# Changing a minibinder against an RNase H type-1 domain-containing protein

Target, an RNase H type-1 domain-containing protein from Betaproteobacteria: MEAGEGWQAWFDGAAAPNPGRIGLGGLLLSPGGARQELSLRPGQLGCNNEAELLALAEVLDLAWAAGARRLTVRGDSDFAVRHLQGQAHTAVPHLAELLQTVLAKAARFEAVQFLWVPRHRNGEADRLSRQALGLTTEPVQRPISKRRR

Starting binder, 93 residues: NFSEEETEELFEIQAREMAKVLKVLLPGLGEEAEIAERLLRILRKLRGIRDFLKLAREVRKALIKELGIESEDIIMDALSTMVYQYRKFKASR

Predicted starting complex, target first:
Amino acid sequence: MEAGEGWQAWFDGAAAPNPGRIGLGGLLLSPGGARQELSLRPGQLGCNNEAELLALAEVLDLAWAAGARRLTVRGDSDFAVRHLQGQAHTAVPHLAELLQTVLAKAARFEAVQFLWVPRHRNGEADRLSRQALGLTTEPVQRPISKRRR
Amino acid sequence: NFSEEETEELFEIQAREMAKVLKVLLPGLGEEAEIAERLLRILRKLRGIRDFLKLAREVRKALIKELGIESEDIIMDALSTMVYQYRKFKASR
């Protein structure tokens, strides 16, 4: 098997403002290099952590439907990645339910690896979540400092 | 928009559910019923605010100032609960 031949996905959830309307972004890359984009506004109010988990759930469904069985998933949400790696708990019942839904979707796969990435390496998923909210790119200087998540 | 009676019902639900979360995260804040009463008083003071997102912003301020909550994560967990209960209540009407 050649380098880069695995399925790869990125996710981002946005609430702007937080709390506010939520937008879901995702990118799926097949081993052959085919790309599928996700940009969805579910039409509900929520907080950013809920949006992150919803985006992740949608990306897992997209990957499964596309035929992925082994997947690397990347995102810039400390909350989402730490909980999925078993390193954190949430006291919020509806977030715990959503986390269990995400874990159940991931368990269908032969293997899923969840990796944190800094925001600048999650830019396409971020664009797609913002696009779902109707947020256009604003003409500001590109970040002089990078945001760590 | 909700009637005055529906608004009060929603506030009671929100205060109870938020208190459950805060009791777990900040056990020293008080008993669950006492936390719920404090939250309900906060919500009642803000009942004139009809825009739910503006209401959520004012509740955020009150969690900091009146309950002394300093953790952004804990504040957001409480607000997430408030928003979720609003969604459920709205969907049931």
């Amino acid at each position: 098997m050649e380098a880069g031949e695995g399925w790869q996905a990125w996710f981002d959830g946005a609430a702007a403002p937080n709390p506010g309307r939520i937008g879901l972004g995702g990118l799926l890359l097949s081993p052959g290099g085919a790309r599928q984009e996700l940009s969805l506004r579910p039409g509900q109010l929520g907080c950013n952590n809920e949006a992150e988990l919803l985006a992740l759930a949608e990306v897992l469904d997209l990957a499964w439907a596309a035929g992925a069985r082994r997947l690397t998933v990347r995102g810039d949400s400390d909350f989402a990645v730490r909980h999925l790696q078993g390193q954190a708990h949430t006291a919020v019942p509806h977030l715990a339910e959503l986390l269990q839904t995400v874990l159940a979707k991931a368990a269908r796969f032969e293997a899923v690896q969840f990796l944190w990435v800094p925001r600048h390496r999650n830019g396409e998923a971020d664009r797609l979540s913002r696009q779902a909210l109707g947020l256009t790119t604003e003409p500001v200087q590109r970040p002089i400092s990078k945001r760590r998540r | 928009n909700f009637s005055e009676e529906e608004t009060e019902e929603l506030f009671e639900i929100q205060a109870r559910e938020m208190a459950k979360v805060l009791k777990v995260l900040l056990p020293g804040l008080g008993e669950e019923a006492e936390i719920a009463e404090r939250l309900l008083r906060i919500l009642r003071k803000l009942r004139g605010i009809r825009d739910f997102l503006k209401l959520a912003r004012e509740v955020r301020k009150a969690l900091i100032k009146e309950l002394g909550i300093e953790s952004e994560d804990i504040i957001m967990d409480a607000l997430s609960t408030m928003v979720y209960q609003y969604r459920k209540f709205k969907a049931s009407r």

The site on the target combines loop residues (Asn18 to Gly20, Gln44 to Cys47, Ala91 and Val92) with helical ones (Asn49, Glu50 and Pro93 to Leu95). The binder's first helix meets the target's Ala91 and Val92, its third meets Gly20 and Leu45, and its fourth runs across the site. All structures and effects on binding here are computed, not measured in a laboratory.

## 1. L29M

L29M leaves predicted binding essentially where it was. This binder loop position makes no lasting contact with the target as either leucine or methionine, so one hydrophobic side chain replaces another away from the interface. We keep the starting design.

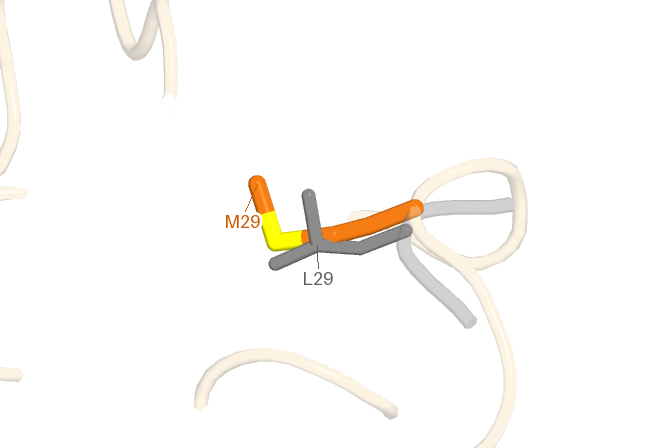
L29M, with no target residue near enough to draw; close-ups show old side chains in gray, new ones in orange and target residues in blue. In every panel, a dashed line is a polar contact in that particular model; a bond that most other predictions lack is treated as absent in the text.

## 2. A33G

Against the working design, A33G is predicted to be equivalent. Neither residue engages the target from this spot in the binder's second helix. Glycine generally destabilizes helices, but no cost shows here. Ala33 stays.

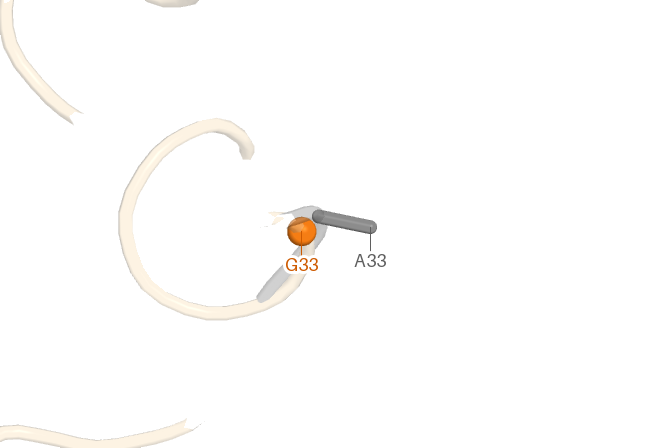
A33G, with no target residue within drawing range.

## 3. F52N and S80K

I'd call F52N with S80K a large loss for predicted binding. In the working design, Phe52 on the third helix rests against the target's Leu45, while Ser80 on the fourth touches Cys47 and hydrogen-bonds to His94. The mutant cannot be placed reliably on the target. Losing an aromatic contact could be responsible, as could putting a long, positive side chain mid-interface. We discard both changes.

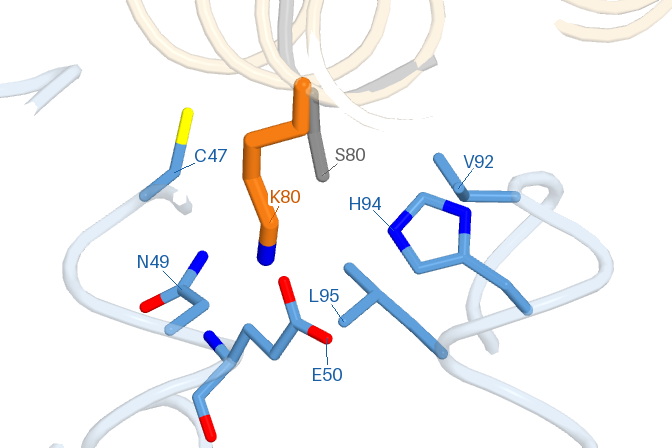
S80K overlaid on the earlier design's pose, near the target's Cys47, Glu50, His94 and Leu95.

## 4. L53I

In the predictions, L53I appears neutral. Leu53, on the binder's third helix, lies against the target's Gly20 and Leu45. Isoleucine keeps that packing and also reaches Pro17, without evident benefit. The patch seems to accept either aliphatic shape, and we keep leucine.

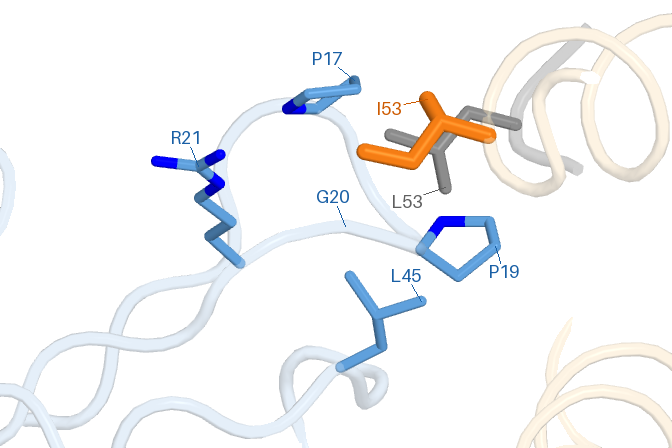
L53I beside the target's Pro17, Gly20 and Leu45.

## 5. M76Q

Introduced into the binder, M76Q improves the predicted affinity. Met76, on the fourth helix, packs against the target's Asn18 and Cys47. Glutamine gives up the Asn18 packing, holds on to Cys47 and hydrogen-bonds to the backbone of Asn48 and Asn49. Its amide has about the reach of methionine, and satisfying those backbone groups plausibly explains the gain in this setting. This mutant becomes the working design.

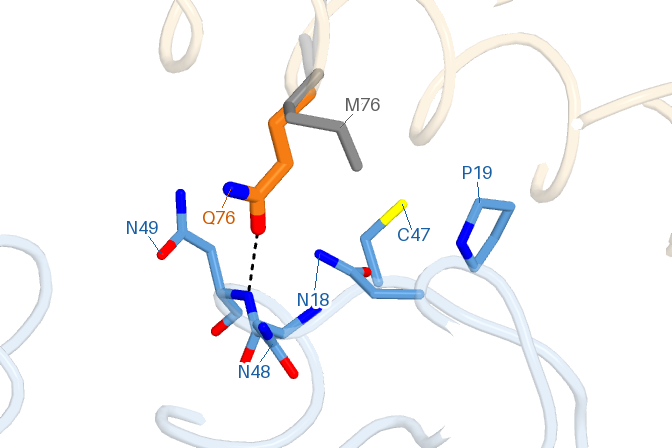
M76Q among the target's Asn18, Cys47, Asn48 and Asn49.

## 6. Y84F

For Y84F, predicted binding moves neither up nor down. Either ring sits against the target's His94 from the binder's fourth helix, which suggests that the tyrosine hydroxyl adds little. Tyr84 stays.

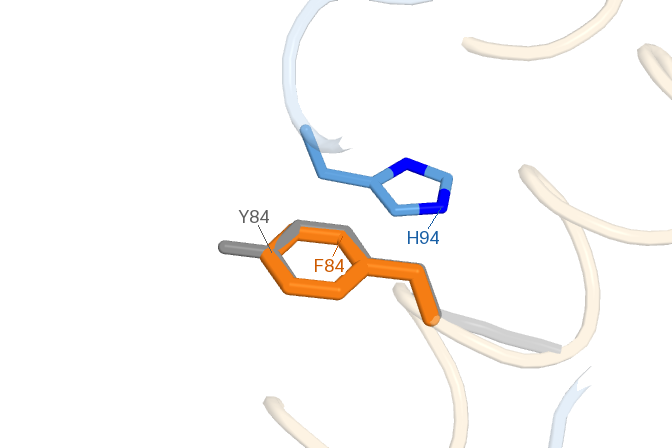
Y84F next to the target's His94.

## 7. S80Q and T81A

Compared with the working design, S80Q with T81A is predicted to bind about equally well. The binder's Gln80 keeps serine's hydrogen bond to the target's His94, adds bonds to Glu50 and the Cys47 backbone, and extends its packing to Val92 and Leu95. Next door, Ala81 loses threonine's glancing contact with Val92 and His94. The binder's Ala56 also comes against the target's Pro19.

The richer network brings no net gain, perhaps because ordering and desolvating glutamine is costly, or because the alanine offsets it. Neither change is kept.

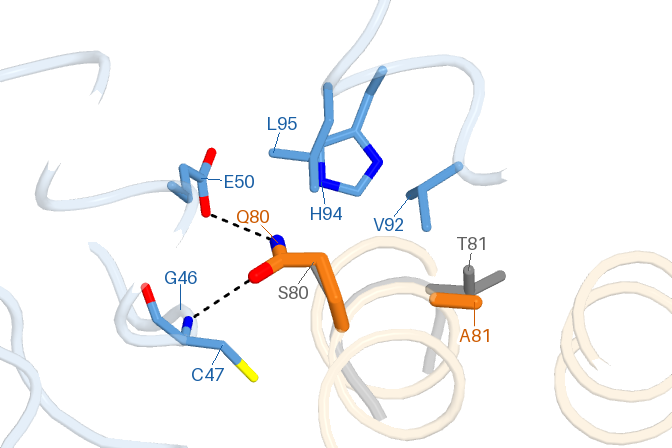
S80Q and T81A with the target's Cys47, Glu50, Val92, His94 and Leu95.

## 8. V83W

I'd count V83W as a major setback for predicted binding. Val83, on the binder's fourth helix, nestles against the target's Pro19 and Leu45, whereas the tryptophan mutant finds no convincing binding position. Since this change is made alone, the damage belongs to it, and the likely reason is that an indole cannot fit where valine does. Val83 stays.

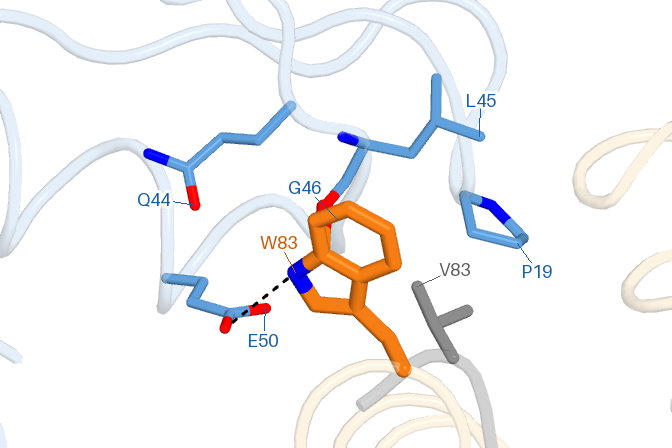
V83W near the target's Pro19, Leu45 and Gly46.

## 9. R87Y

According to the modelling, R87Y appears to compromise binding severely. Arg87, on the binder's fourth helix, lies along the target's Gln44, hydrogen-bonds to the Leu45 backbone and forms a salt bridge with Glu50. Tyrosine packs against Gln44 and Leu45 but reproduces neither polar interaction. The binder's Ser80 picks up a hydrogen bond to Glu50, evidently a poor substitute. I infer that arginine's charge and hydrogen bonding matter more than its bulk, and we retain it.

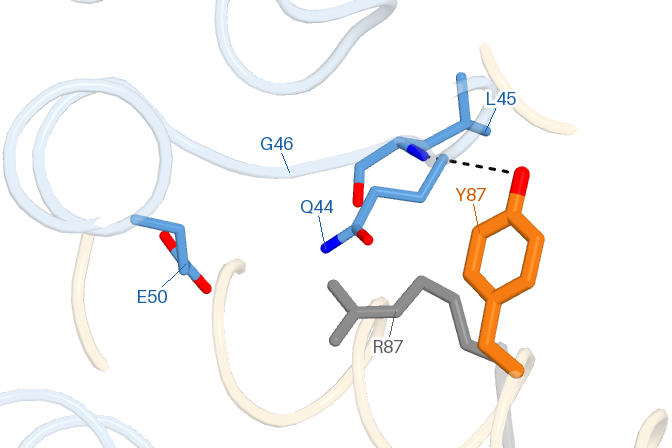
R87Y facing the target's Gln44, Leu45 and Glu50.

## 10. S80D and T81V

Together, S80D and T81V raise the predicted affinity. The binder's Asp80 preserves serine's contact with the target's Cys47 and its hydrogen bond to His94, and now packs against His94 and Leu95 too. Val81 turns threonine's marginal contact into proper packing on Val92. Elsewhere, the binder's Ala56 meets the target's Pro19, and its Val83 meets Gly46.

Asp80 also sits near the target's Glu50, which ought to be repulsive. A carboxylate is a good acceptor for histidine, though, and valine suits a hydrophobic neighbor better than threonine does. Either could outweigh the repulsion, and we cannot divide the credit. Both changes join Gln76 in the working design.

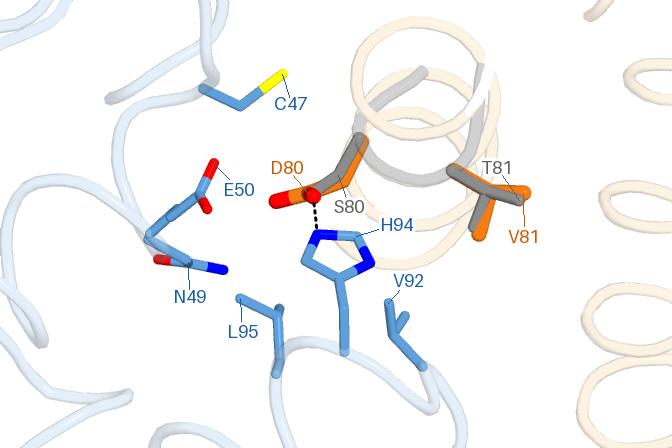
S80D and T81V with the target's Cys47, Glu50, Val92, His94 and Leu95.

## 11. L25E and Q76M

With L25E and Q76M, the direction of predicted binding is upward. On the binder's first helix, Glu25 touches the target's Ala91 as leucine did. Gln76, which in the current working design hydrogen-bonds to the target's Asn18 instead of the Asn48 and Asn49 backbone, reverts to methionine and packs on Asn18 and Cys47. The binder's Ala56, Val83 and Tyr86 lose their contacts with Pro19, Gly46 and Leu45, respectively.

These contacts do not explain the gain. Glutamine's earlier advantage may depend on its surroundings, or Glu25 may be making up for its removal. We carry both changes forward.

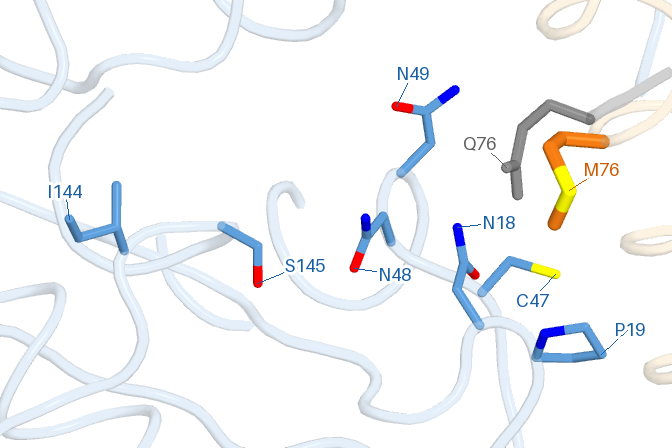
Q76M among the target's Asn18, Cys47, Asn48 and Asn49.

## 12. Y84F

Set against the updated working design, Y84F is again equivalent in predicted binding. The binder's ring still leans on the target's His94 with or without a hydroxyl, even with aspartate now a helical turn away at position 80. We keep tyrosine.

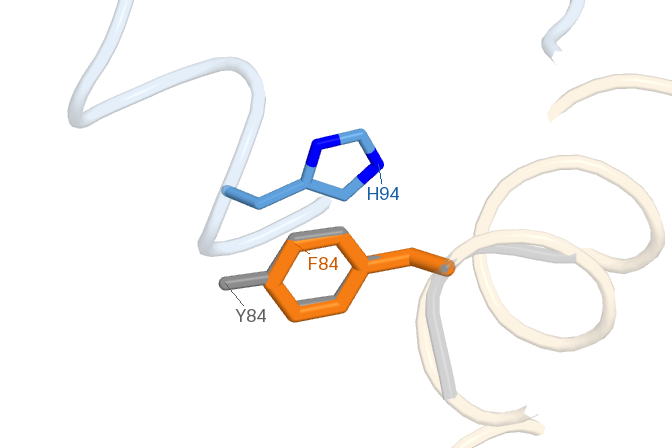
Y84F alongside the target's His94.

## 13. V21F and L79R

I'd call V21F with L79R a heavy loss for predicted binding. Val21, on the binder's first helix, packs against the target's Ala91 and Val92, while Leu79, on the fourth, only grazes Pro19 and Cys47. The mutant has no dependable placement. Phenylalanine may crowd the target's loop, or arginine may put a charge where a hydrophobic residue is needed. Both are dropped.

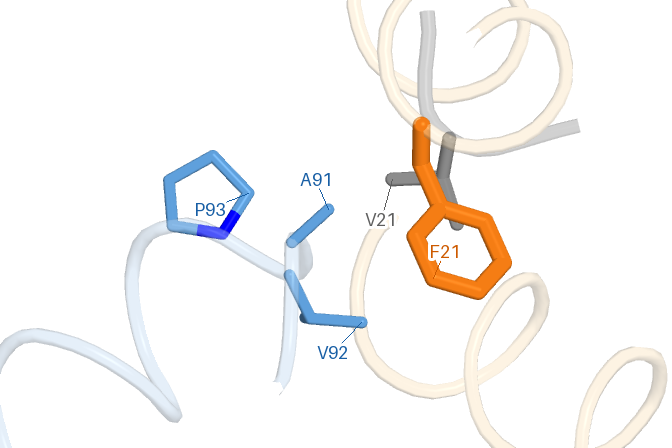
V21F near the target's Ala91, Val92 and Pro93.

## 14. V21I and L79D

In the model, V21I with L79D appears to weaken binding. The binder's Ile21 keeps the target's Ala91 but loses Val92, and Asp79 skims Pro19 and Cys47 much as leucine did. The binder's Met76 comes away from Asn18 and Cys47, although its Tyr86 regains Leu45.

This hints at a shift in how the fourth helix sits. Like the previous mutant, this one enlarges position 21 and charges position 79, so either could be the problem. The working design stands.

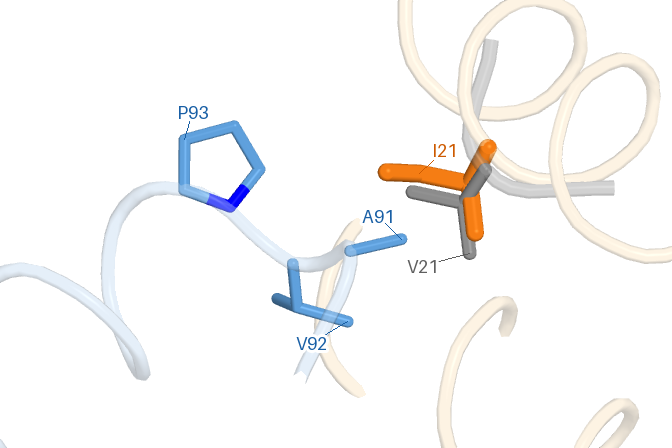
V21I beside the target's Ala91, Val92 and Pro93.

## 15. D77L and D80N

Introduced together, D77L and D80N sharply reduce the predicted affinity. On the binder's fourth helix, Asp77 lies against the target's Val92, while Asp80 touches Cys47 and Leu95 and hydrogen-bonds to His94. No trustworthy complex emerges for the mutant.

One might expect leucine to suit Val92 and asparagine to relieve the repulsion with Glu50, so the old contacts offer no simple explanation. Neutral residues are tolerated at position 80 in earlier designs, which makes me wary of blaming that lost charge alone. We keep both aspartates.

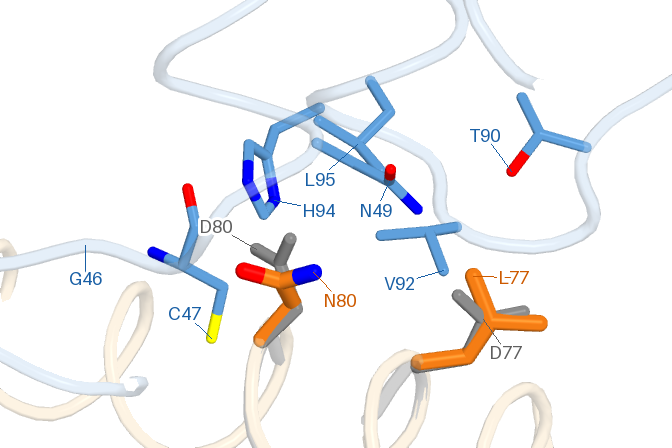
D77L and D80N overlaid on the earlier design's pose, near the target's Cys47, Val92, His94 and Leu95.

## What this target wants from a binder

The best design overall is mutant 11: NFSEEETEELFEIQAREMAKVLKVELPGLGEEAEIAERLLRILRKLRGIRDFLKLAREVRKALIKELGIESEDIIMDALDVMVYQYRKFKASR

It differs from the start by L25E, S80D and T81V. Its modelled interface is confident, and it is predicted to bind far better than the starting design.

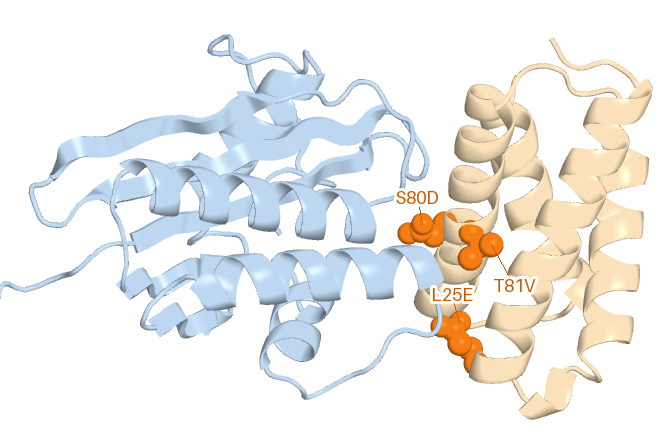
The final complex, with the target in pale blue, the binder in pale orange and side chains that differ from the start as orange spheres.

The predictions favor an interface carried mainly by the binder's fourth helix. The clearest preferences are a compact hydrophobic residue at 83, against the target's Pro19 and Leu45, and arginine at 87, bonding to Glu50 and the Leu45 backbone. Position 80 does well with a hydrogen-bonding partner for the target's His94, best as aspartate paired with Val81 against Val92. Position 84 takes either tyrosine or phenylalanine, and the better choice between methionine and glutamine at 76 may depend on the rest of the design.

At the flanks, the binder's Val21, Val24 and Glu25 cover the target's Ala91, and leucine or isoleucine at 53 covers Gly20 and Leu45.

The predictions argue against great bulk at 83 and against trading Arg87's polar interactions for an aromatic ring. They also disfavor enlarging 21 while charging 79, F52N with S80K, and D77L with D80N, though those verdicts apply only to the pairs. Extra contacts alone do not guarantee better predicted binding.